# Redesigning a minibinder for a Neorhizobium DUF6894 protein

The target is a DUF6894 domain-containing protein from Neorhizobium.

Target sequence: MQRFFFHINFTGKFITALEGVEFADLDAARNSALRAIRELAADSLAARAKFTLRSARICSEKGEVLAEIFVPEAIREMIPVDLL

Starting binder: PPAANLTPEERRIVERFMELVSEMMSPEDARYFREYMRSDEFRRFLARMVENGDGNDEEAMAEFVEEILREVRAARRFRRYIRERRRRRRRRRA

A model of the two together, with the target as the first chain:
Amino acid sequence: MQRFFFHINFTGKFITALEGVEFADLDAARNSALRAIRELAADSLAARAKFTLRSARICSEKGEVLAEIFVPEAIREMIPVDLL
Amino acid sequence: PPAANLTPEERRIVERFMELVSEMMSPEDARYFREYMRSDEFRRFLARMVENGDGNDEEAMAEFVEEILREVRAARRFRRYIRERRRRRRRRRA
């Protein structure tokens, strides 16, 4: 189990996570971020609200950037072709 | 804390900002709000509110608070989605 910090990059704003979350490895953390981005996008669509999220940045406890998941990548991968 | 040399006008604006957001603040959100209040974006907002003085400060503040709350709430939901390993509704095997 490894601790990961998920910072959130909005248009013009960067919100840091003050607490980490444990996952088995980086792949598990990345998959969780992809799912969370999908959930946020669905929330915004349902509420007809602005969606200003740009990316989720996954960092180690030491602050090293381990991955960054950008919204277009996350949404494209999860949208069935027939919905495009 | 916010900028060290707040004027009385700036302090009033910060107080109104905190009143509008406090109903929704959790301890987790409070940490993010404190850090956000040190940001250049928030400082520019304060400067703009002081310069305008009156007329649009109610609307401008409400719009600004709405945007910040939307993003802070999204950040909280993101963290909740990240932490939730249990399904909220379990899929059943056929």
């Amino acid at each position: 189990m490894q601790r990961f910090f998920f910072h959130i990059n909005f248009t013009g704003k960067f919100i840091t996570a003050l607490e980490g979350v444990e996952f088995a490895d980086l792949d598990a953390a990345r998959n969780s971020a992809l799912r969370a981005i999908r959930e946020l996008a669905a929330d915004s669509l349902a509420a007809r609200a602005k969606f200003t999220l740009r990316s989720a940045r996954i960092c180690s406890e030491k602050g090293e950037v381990l991955a960054e998941i950008f919204v277009p990548e996350a949404i494209r991968e999860m949208i069935p072709v027939d919905l495009l | 804390p916010p900028a060290a040399n707040l004027t009385p006008e700036e302090r009033r604006i910060v107080e109104r900002f905190m009143e509008l957001v406090s109903e929704m603040m959790s301890p987790e959100d409070a940490r993010y709000f404190r850090e956000y209040m040190r940001s250049d974006e928030f400082r520019r907002f304060l400067a703009r509110m002081v310069e305008n003085g009156d007329g649009n400060d109610e609307e401008a503040m409400a719009e600004f608070v709405e945007e910040i709350l939307r993003e802070v709430r999204a950040a909280r939901r993101f963290r909740r989605y990240i932490r939730e390993r249990r399904r909220r509704r379990r899929r059943r095997r056929a």

Nothing here comes from a binding experiment; every structure and outcome is a prediction.

## Step 1: glutamate 35 to aspartate, glutamate 71 to aspartate, arginine 79 to glutamine

For binding to the target, these swaps are predicted to be beneficial. In the binder's second helix, Asp35 hydrogen-bonds to target Thr16, which the glutamate only grazed. In the fourth helix, Gln79 bonds to the backbone of target Phe6, whereas arginine had no lasting partner. Binder Asp71 keeps the glutamate's contacts, lying against target Phe10, forming a salt bridge with Lys13 and hydrogen-bonding to Thr52.

The new hydrogen bonds may explain the gain, though no single swap can take the credit. All three carry forward as the running best.

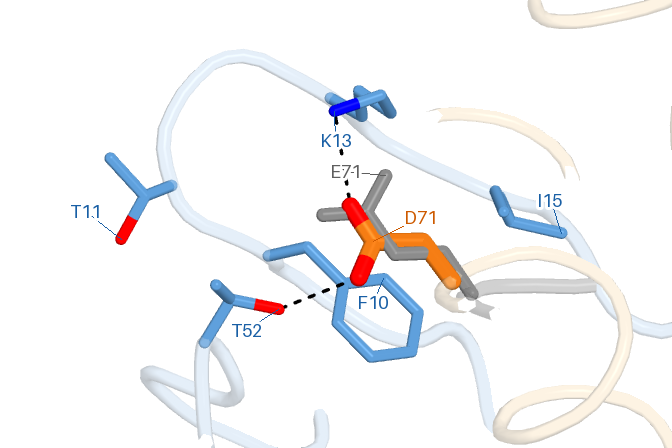
Glutamate 71 to aspartate near target Phe10, Lys13 and Thr52, with the old side chain gray, the new one orange and target residues blue. Throughout, dashed lines are the polar contacts of just the one model drawn; the description keeps to bonds found in a majority of the models.

## Step 2: glutamate 41 to leucine, aspartate 71 to asparagine, arginine 77 to histidine

This variant is thought to leave the binder far less able to bind the target. In the running best, Glu41 in the third helix touches target Gly12 and Lys13, while binder Asp71 and Arg77 form salt bridges with target Lys13 and Asp43, respectively. Losing those charge pairs is a plausible cause, but the variant cannot be reliably placed on the target.

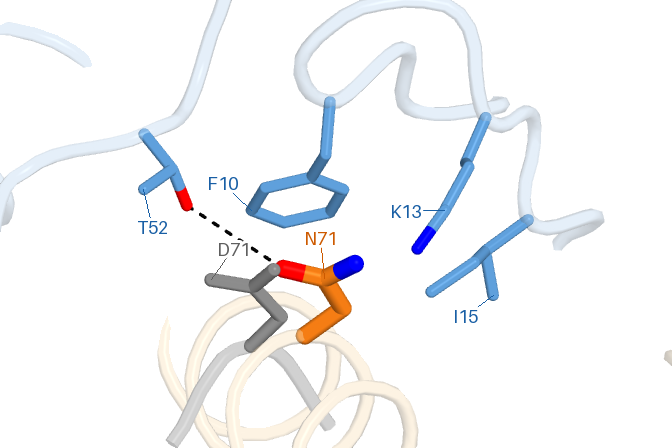
Aspartate 71 to asparagine beside target Phe10, Lys13 and Thr52.

## Step 3: arginine 77 to histidine, phenylalanine 78 to lysine, glutamine 79 to glycine

With these swaps in place, the modelled binder appears to fall far short of the running best, and its position is uncertain. Binder Phe78 normally sits among target Ile8, Ala36, Ile37, Leu40 and Ala56, a greasy patch ill suited to a charged lysine. Glycine also gives up the side-chain bond to target Phe6 and may loosen the helix, while histidine probably forfeits the bridge to target Asp43.

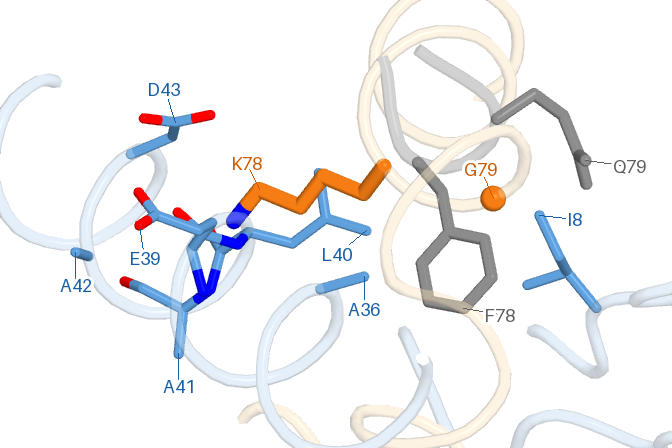
Phenylalanine 78 to lysine and glutamine 79 to glycine, overlaid on the earlier pose near target Ile8, Ala36 and Leu40.

## Step 4: phenylalanine 64 to tyrosine, isoleucine 82 to alanine

The predicted effect of this pair on binding is positive. Binder position 64, in the fourth helix, has no consistent target contact with either ring. Further along, Ala82 still touches target Phe6 and makes a backbone hydrogen bond with Ser32, but gives up isoleucine's contacts with target Val21, Phe23 and Ala36.

Meanwhile the second helix engages more fully: binder Tyr32 bonds to the backbone of target Leu18, Asp35 touches that leucine, and Tyr36 meets target Ile15. A smaller residue at 82 may let the binder settle differently, though neither swap is tested alone. Both join the running best.

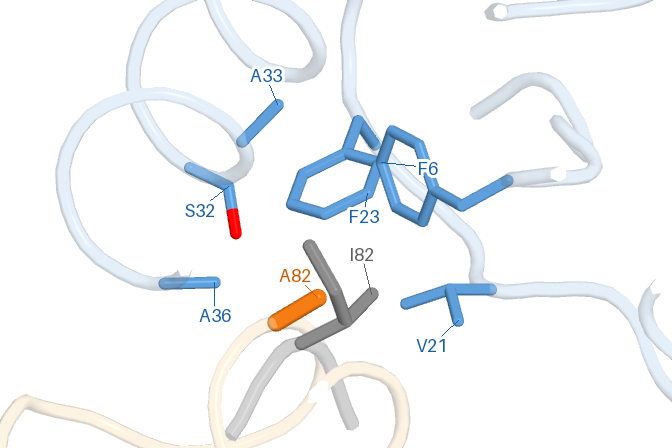
Isoleucine 82 to alanine among target Phe6, Val21, Phe23 and Ser32.

## Step 5: tyrosine 36 to alanine, alanine 82 to phenylalanine, arginine 86 to lysine

Applied to this binder, these swaps are predicted to be highly detrimental to binding. No dependable complex emerges, so only the old contacts offer clues. Alanine removes the ring that lay against target Lys13 and Ile15, and phenylalanine may crowd target Phe6 and Ser32. Binder position 86, in a loop, stays positive where it already faced the like charge of target Arg35.

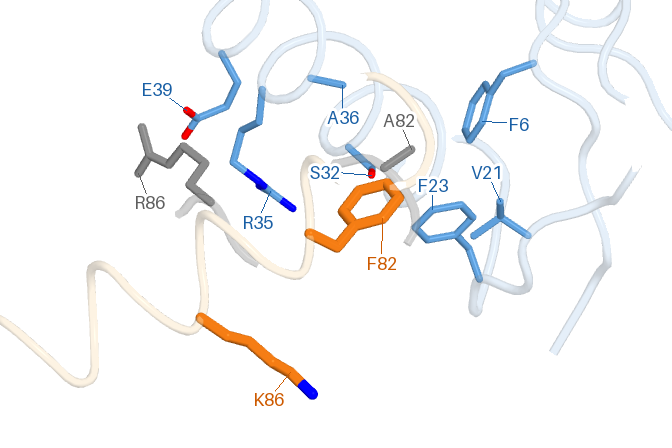
Alanine 82 to phenylalanine and arginine 86 to lysine, overlaid on the earlier pose near target Phe6, Ser32 and Arg35.

## Step 6: aspartate 71 to asparagine

When aspartate 71 to asparagine is applied alone, the computed hold on the target should weaken sharply. Asparagine has nearly the same shape and keeps the contacts with target Phe10 and Thr52, but it is neutral and loses Lys13. Binder Arg31 also loses a salt bridge to target Glu19, and Tyr32 its bond to target Leu18. The negative charge at 71 seems to be what matters.

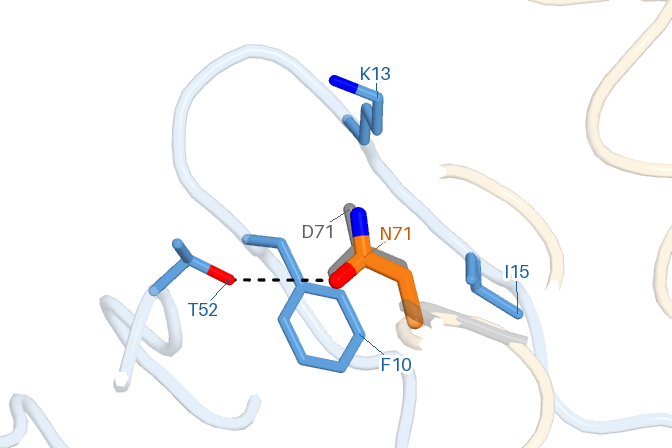
Aspartate 71 to asparagine with target Phe10, Lys13, Ile15 and Thr52.

## Step 7: tyrosine 32 to valine, alanine 82 to valine

For binding to the target, the two valines are expected to be detrimental. Binder Val82 regains contact with target Val21 and Phe23. However, binder Val32 only skims target Ile15 and Leu18, and has no hydroxyl for the bond to the Leu18 backbone. The Arg31 bridge to target Glu19 goes too. The missing tyrosine, the extra bulk at 82 or both could be responsible.

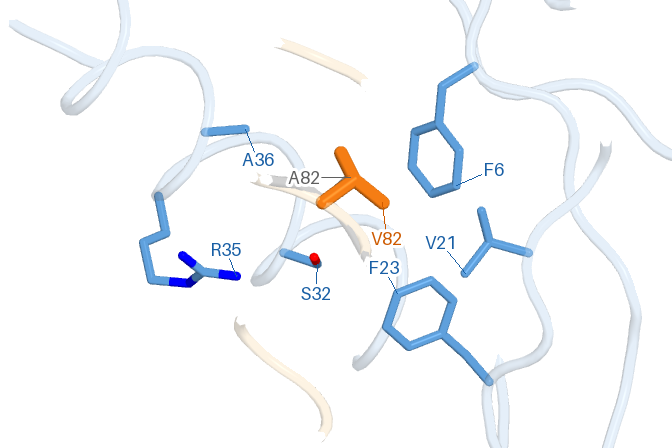
Alanine 82 to valine beside target Phe6, Val21 and Phe23.

## Step 8: glutamate 41 to lysine, phenylalanine 78 to methionine

This variant is predicted to leave the binder much less able to bind, with no clear docking arrangement. Binder Glu41 lay against target Lys13 and bonded to the backbone of Phe14, so a lysine there may be repelled. Methionine keeps position 78 hydrophobic, but its flexible chain may fill the patch around target Ile8 and Leu40 less well than a ring.

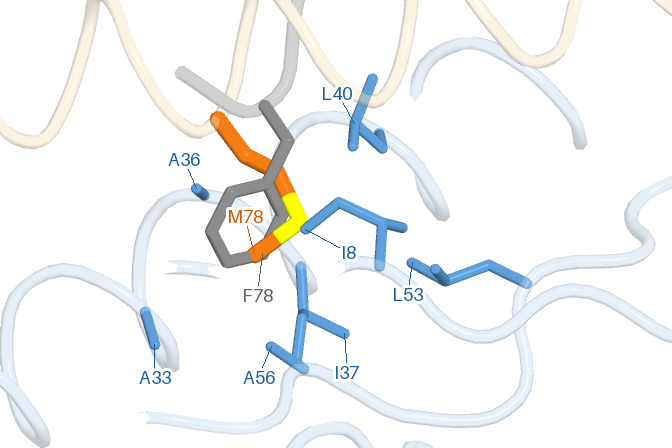
Phenylalanine 78 to methionine among target Ile8, Ala36, Leu40 and Ala56.

## Step 9: aspartate 35 to serine, aspartate 71 to lysine, alanine 75 to proline

With these swaps in place, the modelled binder appears to badly underperform the running best. Its new contacts cannot be trusted, but each swap carries a risk. Binder Lys71 reverses the charge facing target Lys13. Proline may distort the fourth helix just where Ala75 nestled against target Ile8, Phe10 and Ile15, and serine may not reach target Thr16.

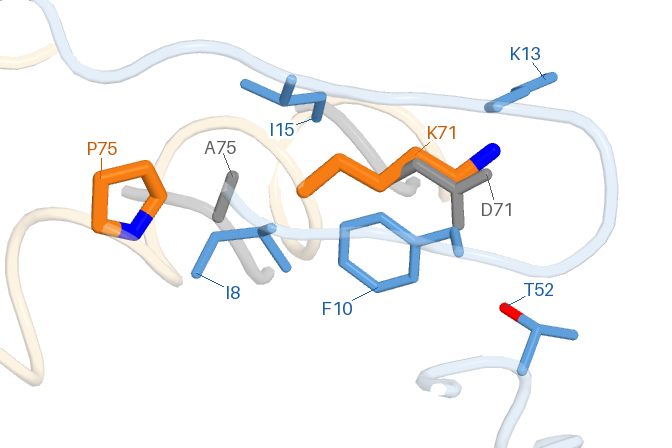
Aspartate 71 to lysine and alanine 75 to proline near target Phe10, Lys13 and Ile15.

## Step 10: tyrosine 36 to arginine, glutamate 41 to aspartate, arginine 70 to aspartate

The computed effect of this trio on binding is strongly negative. Binder Arg36 picks up a bond to the backbone of target Phe14, but loses Ile15 and brings positive charge against Lys13. The shorter Asp41 loses its own bond to that backbone and hardly reaches the target. Binder Asp70 removes a like charge near target Lys13 yet finds no partner, so any relief seems outweighed.

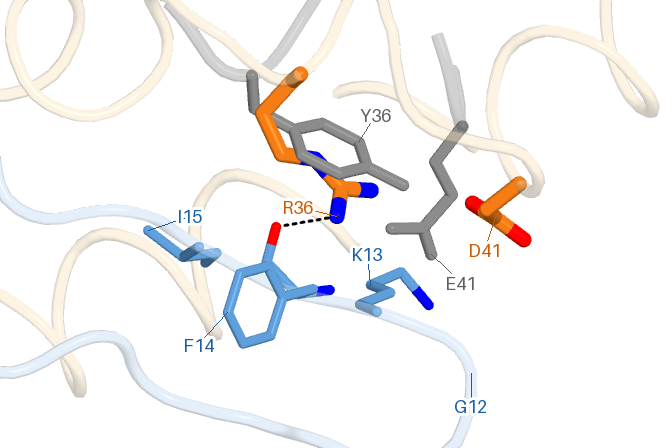
Tyrosine 36 to arginine and glutamate 41 to aspartate beside target Lys13, Phe14 and Ile15.

## Step 11: tyrosine 32 to leucine, glutamate 41 to lysine, glutamate 67 to arginine

Applied together, these swaps are predicted to be very damaging to binding, and no convincing fit is found. Binder Glu41 touched target Lys13 and Glu67 formed a salt bridge with it, so making both positive probably turns attraction into repulsion. Leucine also cannot reproduce the tyrosine's hydrogen bond to target Leu18.

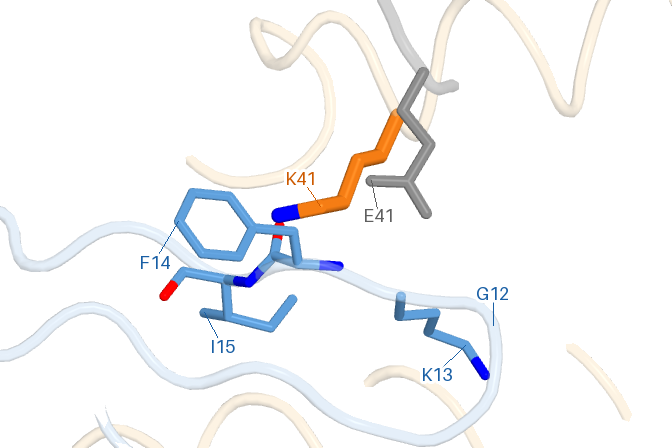
Glutamate 41 to lysine, overlaid on the earlier pose near target Lys13 and Phe14.

## Step 12: alanine 75 to asparagine, phenylalanine 78 to leucine, tyrosine 81 to histidine

When these swaps are applied, contact with the target is expected to weaken greatly. All lie on the fourth helix's binding face. Asparagine brings a larger, polar group toward target Ile8, Phe10 and Ile15, while leucine and histidine shrink the side chains covering target Ala36 and Leu40. Poorer hydrophobic packing is a likely cause, though the bound structure is too uncertain to show it.

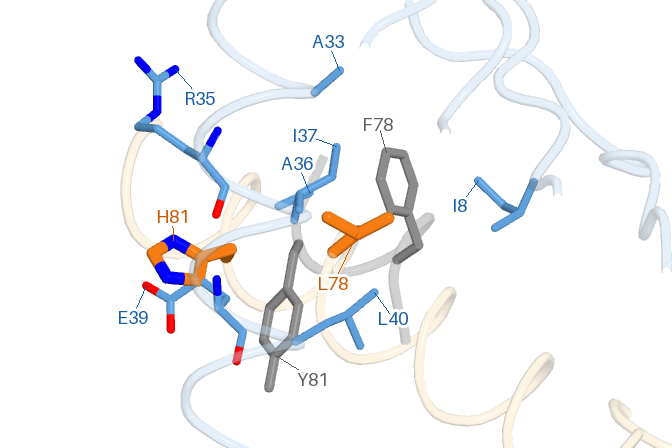
Phenylalanine 78 to leucine and tyrosine 81 to histidine near target Ala36, Glu39 and Leu40.

## Step 13: tyrosine 36 to leucine

For predicted binding, tyrosine 36 to leucine is detrimental. The binder's ring rested on target Lys13 and Ile15, whereas leucine merely brushes Phe14. Binder Tyr32 also loses its bond to target Leu18. Hydrophobicity alone seems insufficient here, and the ring's reach and breadth probably count.

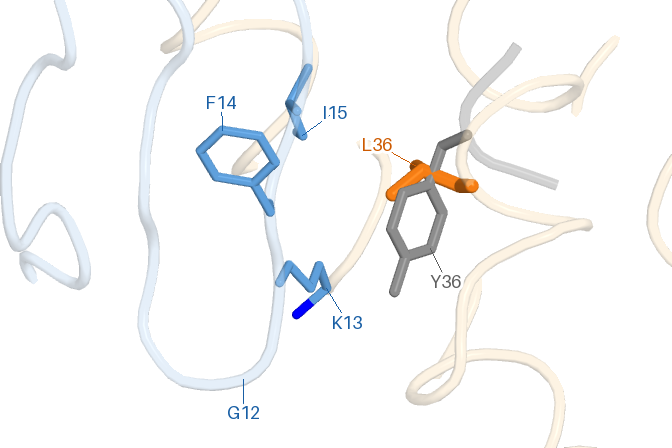
Tyrosine 36 to leucine beside target Lys13, Phe14 and Ile15.

## Step 14: tyrosine 81 to asparagine

The tyrosine 81 to asparagine variant is predicted to leave the binder far less able to bind. Binder Tyr81 spanned target Ala36, Glu39, Leu40 and Asp43, hydrogen-bonding to the last. Asparagine rests only on Ala36 and bonds to Glu39 instead, and second-helix contacts with target Leu18 and Glu19 also slip. A substitute hydrogen bond apparently cannot make up for the ring's packing.

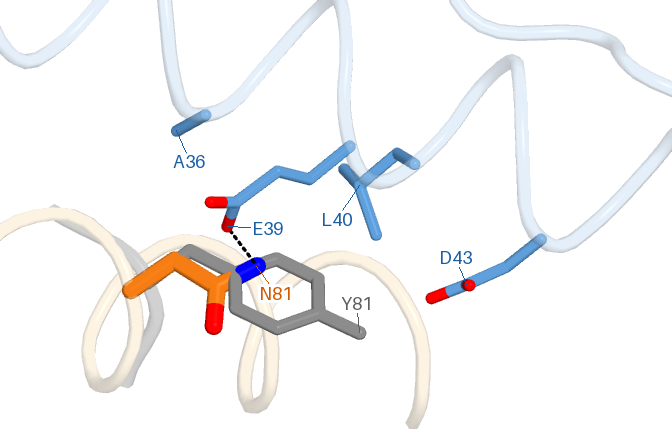
Tyrosine 81 to asparagine against target Ala36, Glu39, Leu40 and Asp43.

## Step 15: glutamate 41 to glutamine

With glutamate 41 to glutamine in place, the modelled binder appears to outbind the running best, unchanged since step 4. Binder Gln41 keeps the hydrogen bond to the backbone of target Phe14 and now leans on that residue instead of Lys13. Glutamine is as long as glutamate but neutral, which suggests that reach and hydrogen bonding matter more here than charge. The swap carries forward.

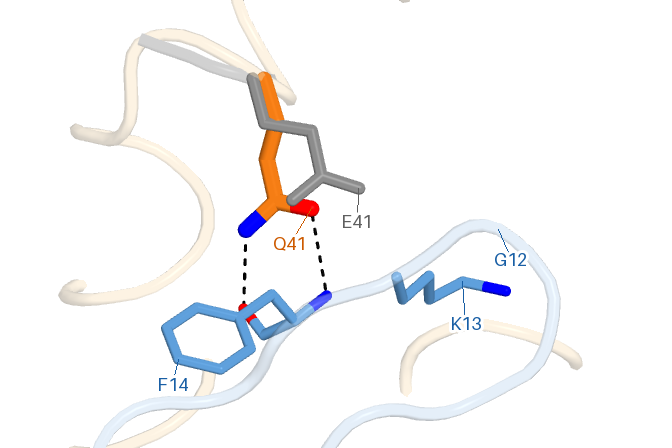
Glutamate 41 to glutamine beside target Gly12, Lys13 and Phe14.

## Step 16: aspartate 71 to asparagine

The predicted effect of aspartate 71 to asparagine, now alongside Gln41, is strongly negative. Binder Asn71 touches target Phe10 and Ile15 but loses both the Lys13 salt bridge and the Thr52 hydrogen bond. Binder Glu67 pairs with target Lys13 instead, without rescuing the design, so the placement of the charge seems important too.

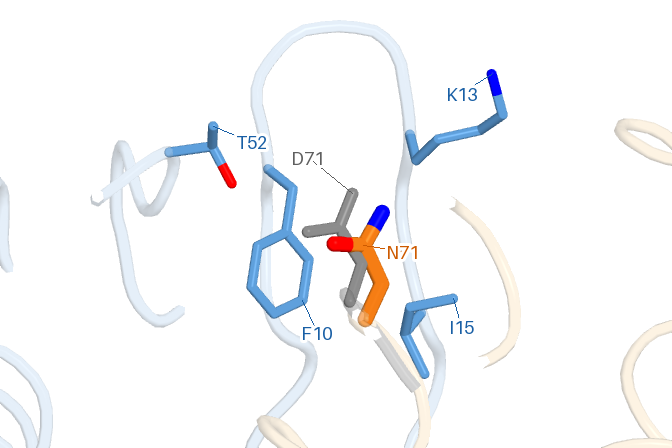
Aspartate 71 to asparagine amid target Phe10, Lys13, Ile15 and Thr52.

## The final design

The best design comes from step 15 and carries Asp35, Gln41, Tyr64, Asp71, Gln79 and Ala82. It is predicted to bind far better than the start, with a confidently modelled interface.

Final binder: PPAANLTPEERRIVERFMELVSEMMSPEDARYFRDYMRSDQFRRFLARMVENGDGNDEEAMAEYVEEILRDVRAARRFQRYARERRRRRRRRRA

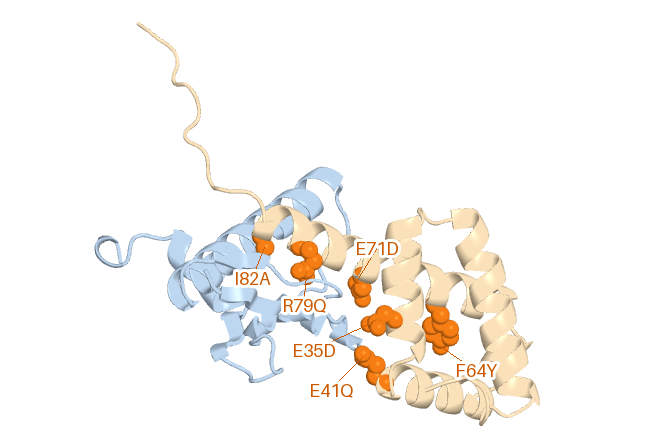
The final complex, with the target pale blue, the binder pale orange and side chains that differ from the start as orange spheres.

## What this target wants from a binder

On the binder's fourth helix, the predictions favor aspartate at 71 facing target Lys13, and tyrosine at 81 lying across the target's helix. Elsewhere they favor tyrosine at 36 against target Lys13 and Ile15, and glutamine at 41 reaching the backbone of target Phe14. Single swaps support each of these.

Combined swaps point more tentatively to phenylalanine at 78 in the hydrophobic patch, small residues at 75 and 82, and arginine at 77 opposite target Asp43. They also favor hydrogen bonds from binder Tyr32, Asp35 and Gln79 to target Leu18, Thr16 and Phe6, respectively.

The predictions argue against neutralizing position 71 or trimming the interface's aromatic rings. With less certainty, they also discourage adding positive charge around target Lys13 and putting proline or glycine into the fourth helix.